Nanobody substitutions against a TonB-dependent receptor plug domain-containing protein

The target is a TonB-dependent receptor plug domain-containing protein from a Gemmatimonadota bacterium; the sequence may cover just one domain.

Target sequence: MLTRAHSHLLVAAVLLATGCASSGESGPRRSRDVITSEELMEVPHSTVFDAVRALRPRWLQPRNMGSLRSQVQQTPRVYVDGQFRGDLVELSRYAPNEVEEIRYMNASDATTRFGTNHVAGAIIVTTRRR

Starting nanobody: QVQLQESGGGLVQPGGSLRLSCTASESLSSLYTVGWYRQISGKERELVARIEINGPGTDYSDSVKGRFTITRDNTKNTVYLQMNSLKRGDTAVYYCNALNLLPGGAVLIWGQGTQVTVSS

Co-folded model of the target and the binder:
């Protein structure tokens, strides 16, 4: 009887490790999902809201949710330095020169990171250290 | 472009009442939310109250719950803030704001502000 056949259980662990490594924050498509401080400084804007509207207008598009009888629109939820702040109006409270990075997460990634109620994704603002 | 005009600010004693009005230059029904924000001198602008135009939602900051009421009158294209039991800490410039959800993306609209002063 060959008891060494159970060594196949180790193969599954290797496949899981490779999958997790590829879910990082970097990637070629992330340039469309990120506004850097360098990009913000190229064109003056009064607020982060104005900058996002000019540079990434698709981030501000509403998403429909709800039943056929009730259509409810949602906008991205806004996070600043890891803290939930509210809706898009909160982006008007920040100046571009205070910001290191602005990132968009789609609904799937935002749900994985922050939980339910992210049908339109999230906008994540990282402020500069001072 | 939609424009917002505030009115109704002024001087009032503690415990008094005021009613602010925010009138839109176009139909309210085209807006997603209308809200009131205030800026206390030397501080950042903060939410006071917000109303969904085509839904049932209202939001109030904790500091005004039970004292302030936001309402709308679509026939007059106007959103109101009834402010009761006013305190000296309510002294601020009050701004109307609208969030308009367009197919090309959201647009924020701000009024010019109206001063509310609560003093003895």
């Amino acid at each position: 009887m060959l008891t060494r056949a159970h060594s196949h259980l180790l193969v599954a662990a290797v496949l899981l490790a490779t999958g997790c490594a590829s879910s990082g924050e970097s990637g070629p498509r992330r340039s469309r999902d990120v506004i850097t401080s360098e990009e913000l400084m190229e064109v003056p804007h009064s607020t982060v809201f104005d900058a996002v509207r000019a540079l990434r207008p698709r981030w501000l598009q509403p998403r429909n949710m709800g039943s056929l009888r009730s259509q409810v629109q949602q906008t991205p939820r806004v996070y600043v330095d890891g803290q939930f702040r509210g809706d898009l109006v909160e982006l008007s409270r920040y100046a571009p020169n205070e910001v290191e990075e602005i990132r968009y997460m789609n609904a799937s990634d935002a749900t994985t990171r922050f939980g339910t109620n992210h049908v339109a994704g999230a906008i994540i603002v990282t402020t500069r250290r001072r | 472009q939609v424009q917002l005009q505030e009115s109704g600010g002024g001087l009032v004693q503690p415990g008094g009442s005021l009613r602010l009005s925010c009138t839109a230059s176009e139909s309210l029904s085209s807006l997603y939310t209308v809200g009131w924000y205030r800026q206390i001198s030397g501080k950042e602008r903060e939410l006071v109250a917000r109303i969904e135009i085509n839904g049932p939602g209202t939001d109030y900051s904790d500091s005004v719950k039970g004292r302030f009421t936001i309402t709308r009158d679509n026939t007059k294209n106007t959103v109101y803030l009834q402010m009761n039991s006013l305190k000296r800490g309510d002294t601020a410039v009050y701004y109307c704001n609208a969030l308009n959800l367009l197919p090309g993306g959201a647009v924020l609209i701000w009024g010019q502000g109206t001063q509310v002063t609560v003093s003895s």

The site combines helical residues, including Phe49, Arg53, Leu60, Leu88, Val89, Glu90 and Arg93, with loop residues, including Gln61, Pro62, Gln73, Thr75 and Asp87. Numbering is sequential along each chain and follows no antibody scheme. All structures and binding outcomes here are computed, and none comes from experiment.

Each candidate carries substitutions in the parent, the best nanobody so far, and is compared with it. Only a predicted improvement replaces the parent.

Candidate 1. Asn97 to Tyr changes a CDR3 residue that packs against the target's Val89. One would expect this variant to bind more tightly than the starting nanobody, and it becomes the parent. Tyr97 keeps the same partner, and its ring probably covers the nonpolar valine better than a small polar amide can.

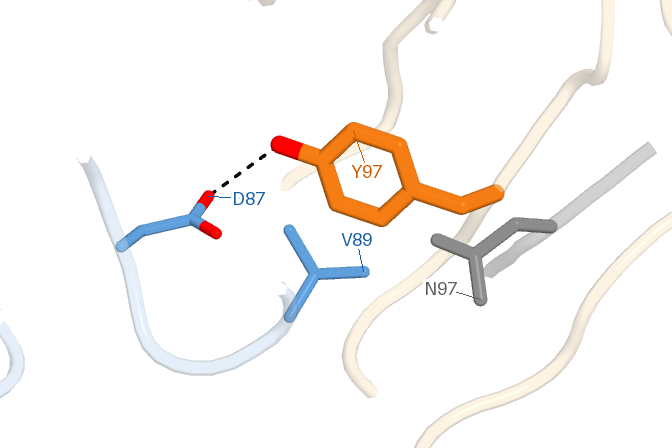
Asn97 to Tyr beside target Asp87 and Val89, with the old side chain gray, the new one orange and target residues blue. Here and below, any dashes link polar atoms that lie close in one sampled model; the text goes by what most predictions agree on, which may be fewer bonds.

Candidate 2. Tyr32 to Ser in CDR1 comes with Gly105 to Trp in CDR3. In the parent, Tyr32 lies against the target's Gln74 and Thr75, while Gly105 grazes its Gln61. The predicted binding outcome is a loss. The complex cannot be modelled reliably, so either the missing tyrosine ring or the bulky tryptophan could be responsible.

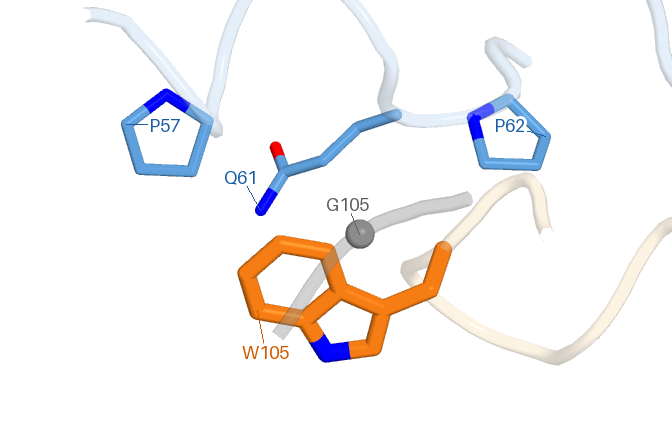
Gly105 to Trp, with target Pro57, Gln61 and Pro62.

Candidate 3. Arg50 to Lys alters a CDR2 residue that both packs against the target's Asp87 and forms a salt bridge with it. This binder is predicted to bind far more strongly than the parent, and replaces it. Lys50 keeps the salt bridge without the packing. Its slimmer tip may meet the carboxylate more comfortably, but the contacts do not explain so large a gain.

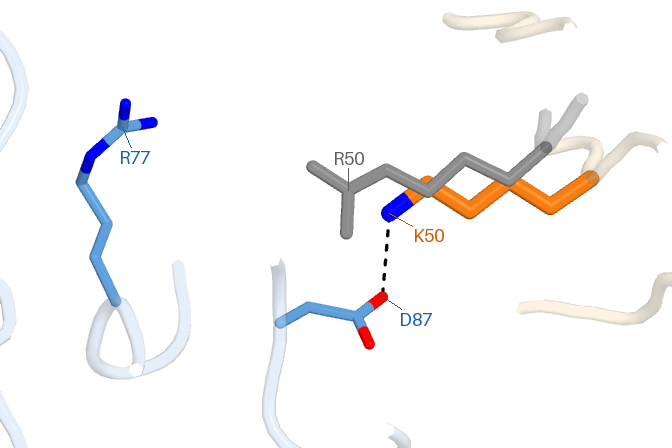
Arg50 to Lys, with target Arg77 and Asp87.

Candidate 4. Gly55 to Val in CDR2 is combined with Gly105 to Ile, Val107 to Leu and Leu108 to Met in CDR3. Gly55 has no lasting contact. Gly105 skims the target's Pro57, Leu60 and Gln61, Val107 skims its Phe49 and Arg53, and Leu108 packs against its Phe49 and Val89. Calculations indicate that the set strongly disfavors complex formation. No dependable pose emerges. Disturbing the fit of Leu108 is a plausible cause, though nothing isolates it.

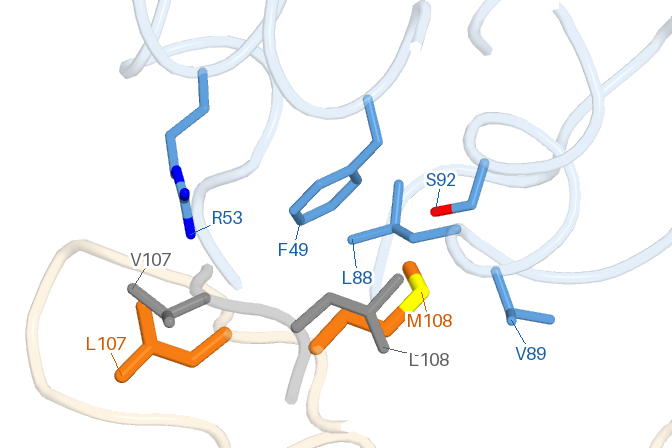
Leu108 to Met and Val107 to Leu, with target Phe49, Arg53, Leu88, Val89 and Ser92.

Candidate 5. Gly105 to Ile now appears alone, at the position that skims the target's Pro57, Leu60 and Gln61. One would expect about the same affinity as the parent's, so the parent stays. Ile105 finds no steady partner, but other contacts shift: binder Tyr32 gains target Pro62, binder Ala106 gains packing with target Arg53, and binder Leu101 trades target Thr75 for Leu88. The backbone of binder Pro103 loses its hydrogen bond to target Gln61. These shifts seem to cancel, and Ile105 by itself does not account for candidate 4.

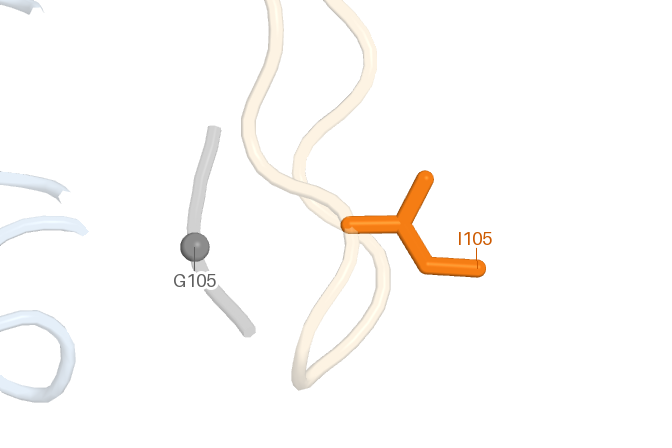
Gly105 to Ile, with the old binder laid onto the new pose and no target residue close enough to draw.

Candidate 6. Leu99 to Gly and Gly104 to Asp both lie in CDR3. Leu99 packs against the target's Phe49 and Val89, and Gly104 brushes its Pro57 and Gln61. The computed outcome is a large loss of binding. Asp104 still only brushes those residues, while Gly99 holds no contact. Binder Tyr32 also lets go of target Gln73, and binder Pro103 of target Gln61. Stripping a leucine from a hydrophobic patch is the likelier cause, although the new charge may contribute.

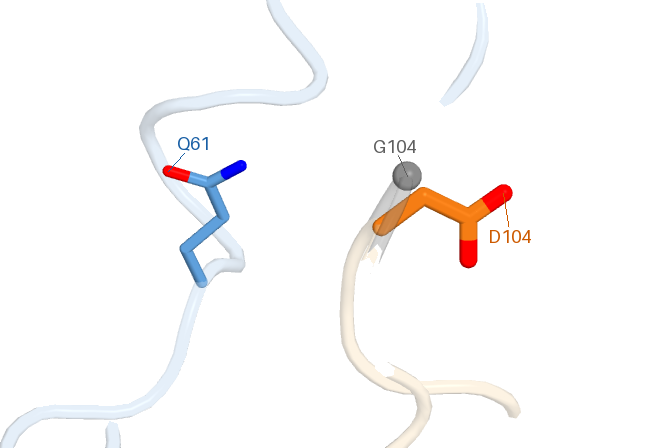
Gly104 to Asp, with target Gln61.

Candidate 7. Glu52 to Pro, at a CDR2 position without steady contact, accompanies Leu99 to Phe, at the position facing the target's Phe49 and Val89. This binder is predicted to bind far more weakly than the parent. Its placement on the target is uncertain. A rigid ring may not fit where leucine does, or proline may distort CDR2.

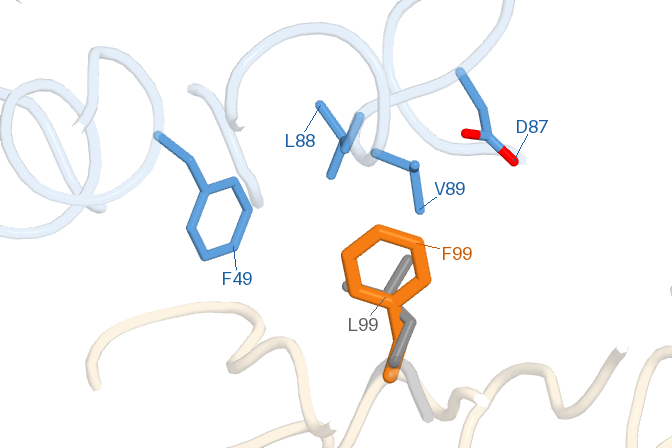
Leu99 to Phe, with target Phe49, Asp87, Leu88 and Val89.

Candidate 8. Tyr97 to Glu and Leu99 to Trp replace CDR3 residues that rest on the target's Val89, with Leu99 also reaching its Phe49. Calculations indicate that the pair heavily disfavors complex formation. There is no trustworthy pose to inspect. Glutamate would bring a negative charge to a nonpolar surface near the target's Asp87, and tryptophan could crowd the same patch.

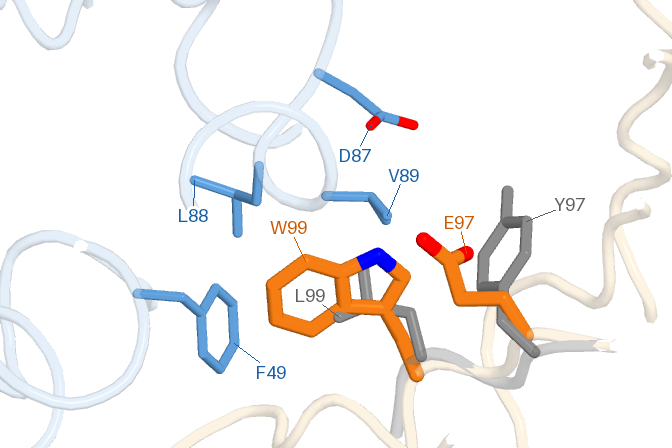
Leu99 to Trp and Tyr97 to Glu, laid onto the earlier design's pose, with target Phe49, Asp87, Leu88 and Val89.

Candidate 9. Tyr32 to Arg is paired with Ala106 to Gly in CDR3. Tyr32 packs against the target's Gln73 and hydrogen-bonds to that residue's backbone, while the backbone of Ala106 hydrogen-bonds to the target's Arg53. One would expect much weaker binding than the parent's. The model gives no reliable arrangement. Arginine may be a poor stand-in for the ring, and glycine may loosen CDR3, but their effects cannot be separated.

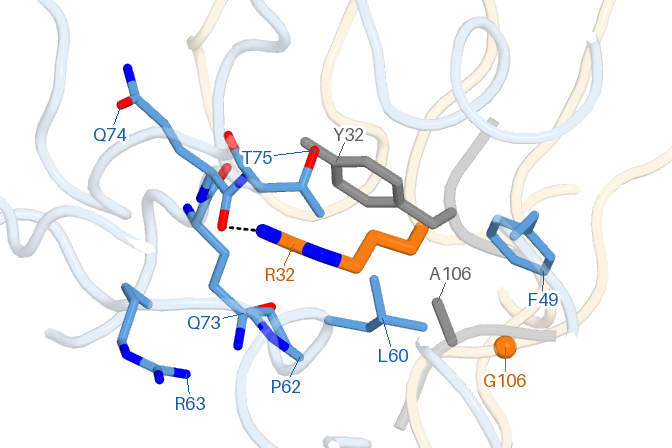
Tyr32 to Arg and Ala106 to Gly, with target Phe49, Leu60, Pro62, Arg63, Gln73, Gln74 and Thr75.

Candidate 10. Leu108 to His changes a side chain that sits against the target's Phe49 and Val89. The predicted binding outcome is a large loss. No convincing complex forms in the model. This lone substitution suggests that the patch needs leucine's nonpolar, branched shape and accommodates a polar ring poorly.

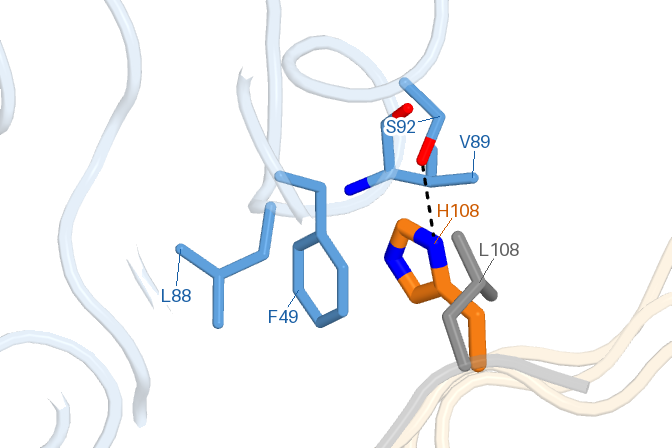
Leu108 to His, with target Phe49, Leu88, Val89 and Ser92.

Candidate 11. Tyr97 to Asn restores the starting residue opposite the target's Val89, now with Lys50 present in the binder. This binder is predicted to bind far more weakly than the parent. Asn97 still touches the valine, but the binder's framework Tyr37 loses its hydrogen bond to target Glu90. Tyr97 may therefore help seat the neighboring framework as well as cover Val89.

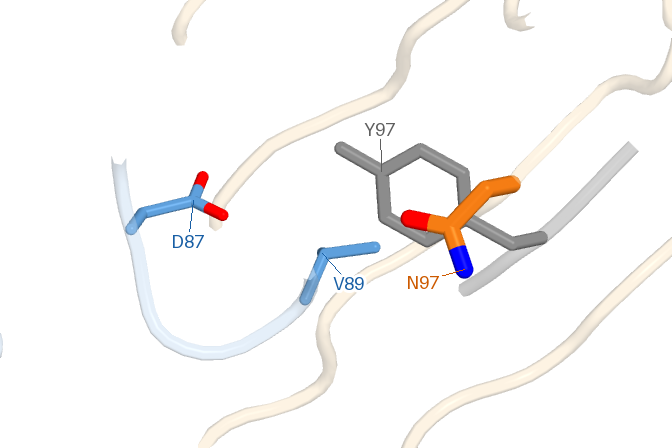
Tyr97 to Asn, with target Asp87 and Val89.

Candidate 12. Tyr32 to Asn is combined with Gly55 to Leu. Tyr32 packs and hydrogen-bonds at the target's Gln73, whereas Gly55 has no regular partner. Calculations indicate that the pair is roughly neutral toward complex formation, and it is not carried forward. Asn32 makes its own hydrogen bond to Gln73, and Leu55 packs against the target's Val72. The amide may be an adequate replacement, or the new packing may offset the lost ring.

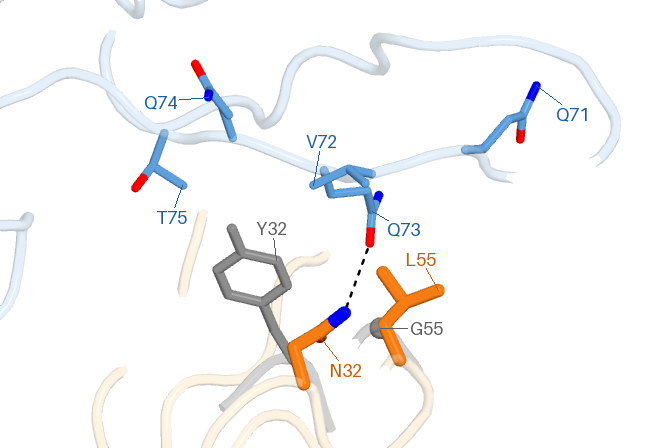
Tyr32 to Asn and Gly55 to Leu, with target Gln71, Val72, Gln73, Gln74 and Thr75.

Candidate 13. Tyr32 to Ala alone changes the residue that engages the target's Gln73. One would expect this variant to bind much more weakly than the parent. Ala32 makes no lasting contact. Together with candidate 12, this suggests that the position needs a side chain able to reach and hydrogen-bond to this target loop.

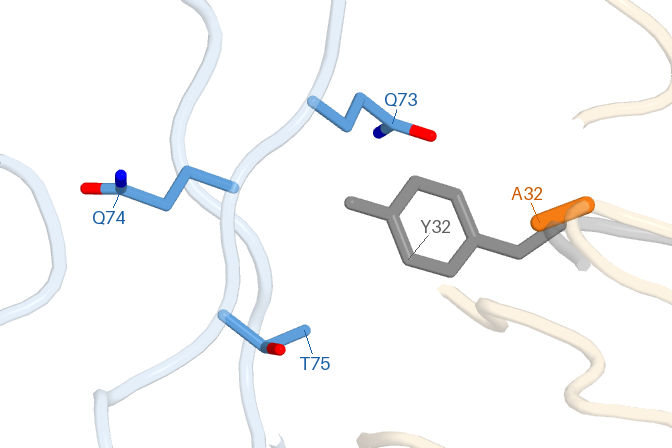
Tyr32 to Ala, with target Gln73, Gln74 and Thr75.

Candidate 14. Leu101 to Phe and Gly105 to Tyr are both in CDR3. Leu101 packs against the target's Pro62, Gln73 and Thr75, and Gly105 lightly touches its Pro57, Leu60 and Gln61. The computed binding outcome is a gain, and this becomes the parent. Phe101 keeps Pro62 and Thr75 and exchanges Gln73 for the target's Leu88, while Tyr105 lies against target Arg53. Binder Ala106 gains packing with target Leu60, though binder Pro103 loses its hydrogen bond to target Gln61. Phenylalanine may fill a nonpolar hollow better, and aromatic rings pair well with arginine, but neither substitution can be credited alone.

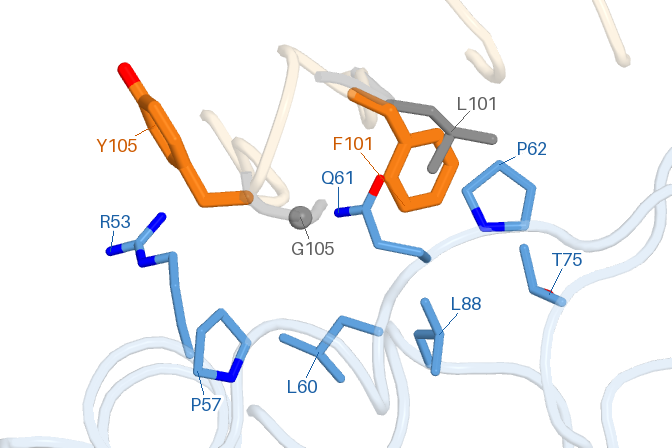
Leu101 to Phe and Gly105 to Tyr, with target Arg53, Pro57, Leu60, Gln61, Pro62, Thr75 and Leu88.

Candidate 15. Asp59 to Ser changes a CDR2 residue with no steady target contact. This binder is predicted to bind about as strongly as the parent, which is retained. Ser59 likewise has no partner, probably explaining the indifference. Binder Glu52 now sits near the like-charged Asp87 of the target, with no evident net penalty.

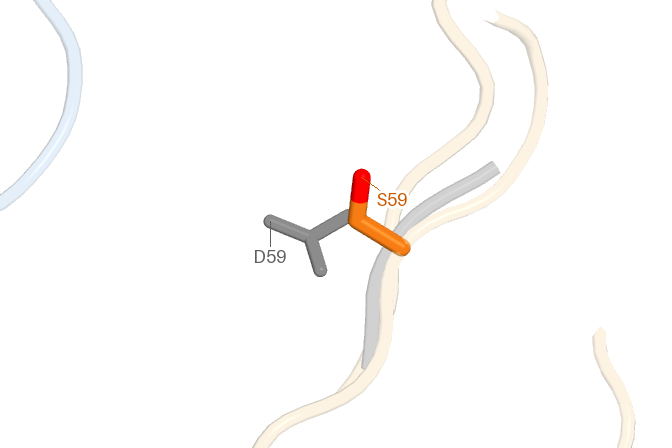
Asp59 to Ser, with no target residue close enough to draw.

Candidate 16. Leu28 to Ile alters a CDR1 residue that makes no sustained contact. Calculations indicate that it is essentially neutral toward complex formation, so the parent stands. Ile28 also stays clear of the target, as one might anticipate for an exchange of similar side chains outside the interface.

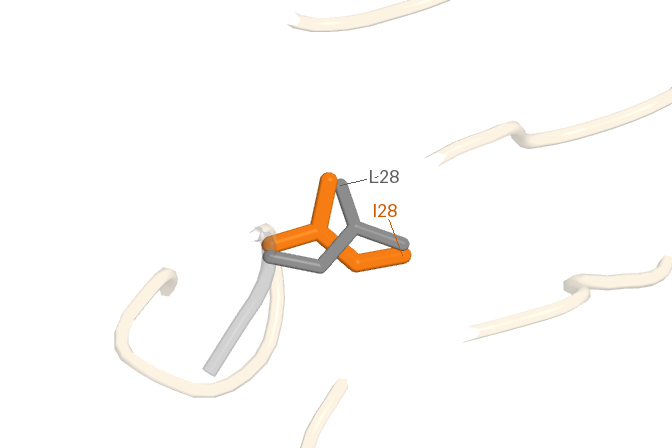
Leu28 to Ile, with no target residue close enough to draw.

Candidate 17. Ala106 to Ile changes a residue that packs against the target's Leu60 and hydrogen-bonds through its backbone to the target's Arg53. One would expect far weaker binding than the parent's. The pose becomes unreliable. The backbone approaches the target closely here, so a branched side chain probably has too little room.

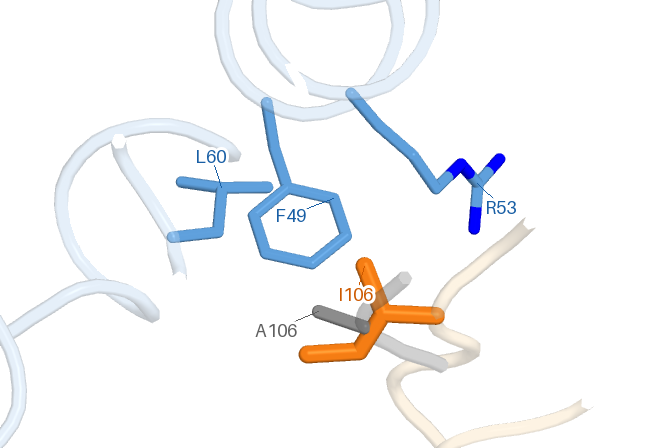
Ala106 to Ile, with target Phe49, Arg53 and Leu60.

Candidate 18. Leu28 to Ile and Thr33 to Ser in CDR1 join Gly57 to Ser in CDR2 and Val107 to Ser in CDR3. Val107 grazes the target's Arg53, and the others have no steady contact. The predicted binding outcome is a gain, and all four are kept. Their own contacts are unchanged, but binder Tyr105 adds a hydrogen bond to Arg53. Ser107 may let that ring settle better, although no candidate isolates it. Ile28 alone was neutral, which points toward the serines or the combination.

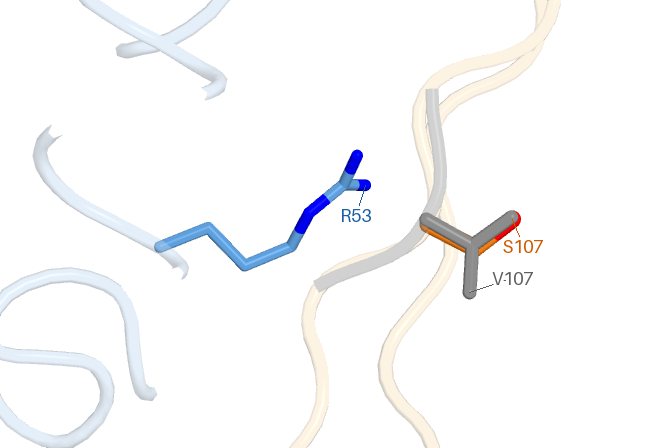
Val107 to Ser, with target Arg53.

Candidate 18 is the best design overall, with a confidently modelled interface and far stronger predicted binding than the start. It carries Ile28, Ser33, Lys50, Ser57, Tyr97, Phe101, Tyr105 and Ser107.

Final nanobody: QVQLQESGGGLVQPGGSLRLSCTASESISSLYSVGWYRQISGKERELVAKIEINGPSTDYSDSVKGRFTITRDNTKNTVYLQMNSLKRGDTAVYYCYALNFLPGYASLIWGQGTQVTVSS

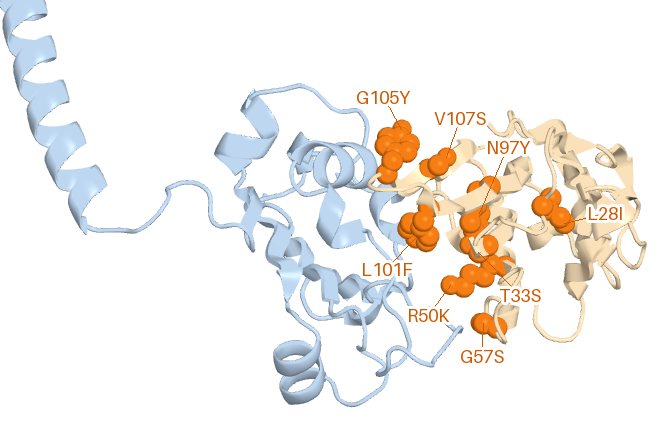
The whole final complex, with the target pale blue, the binder pale orange and side chains that differ from the start as orange spheres.

The predictions favor a nonpolar core over the target's Phe49 and Val89, supplied by the binder's Tyr97, Leu99 and Leu108 and its framework Tyr37 and Trp110. Tyrosine is preferred to asparagine at 97. Every candidate replacing Leu99 or Leu108 fares much worse, though only Leu108 to His is tested alone.

Around that core, the predictions favor lysine over arginine at binder position 50, opposite target Asp87, and a hydrogen-bonding side chain such as tyrosine at 32, facing target Gln73. They also favor Phe101 and Tyr105 as a pair, the first against target Pro62, Thr75 and Leu88 and the second against target Arg53. Binder position 106 is best left as alanine, close to target Arg53 and Leu60. In the final model, the binder's Tyr37 hydrogen-bonds to target Glu90, while its Glu44 forms a salt bridge and its Arg45 backbone a hydrogen bond with target Arg93; these framework positions remain untested.

The calculations argue against putting polar or charged groups into the core, resizing its leucines, adding bulk at binder position 106, or trimming Tyr32 to a residue that cannot reach the target loop.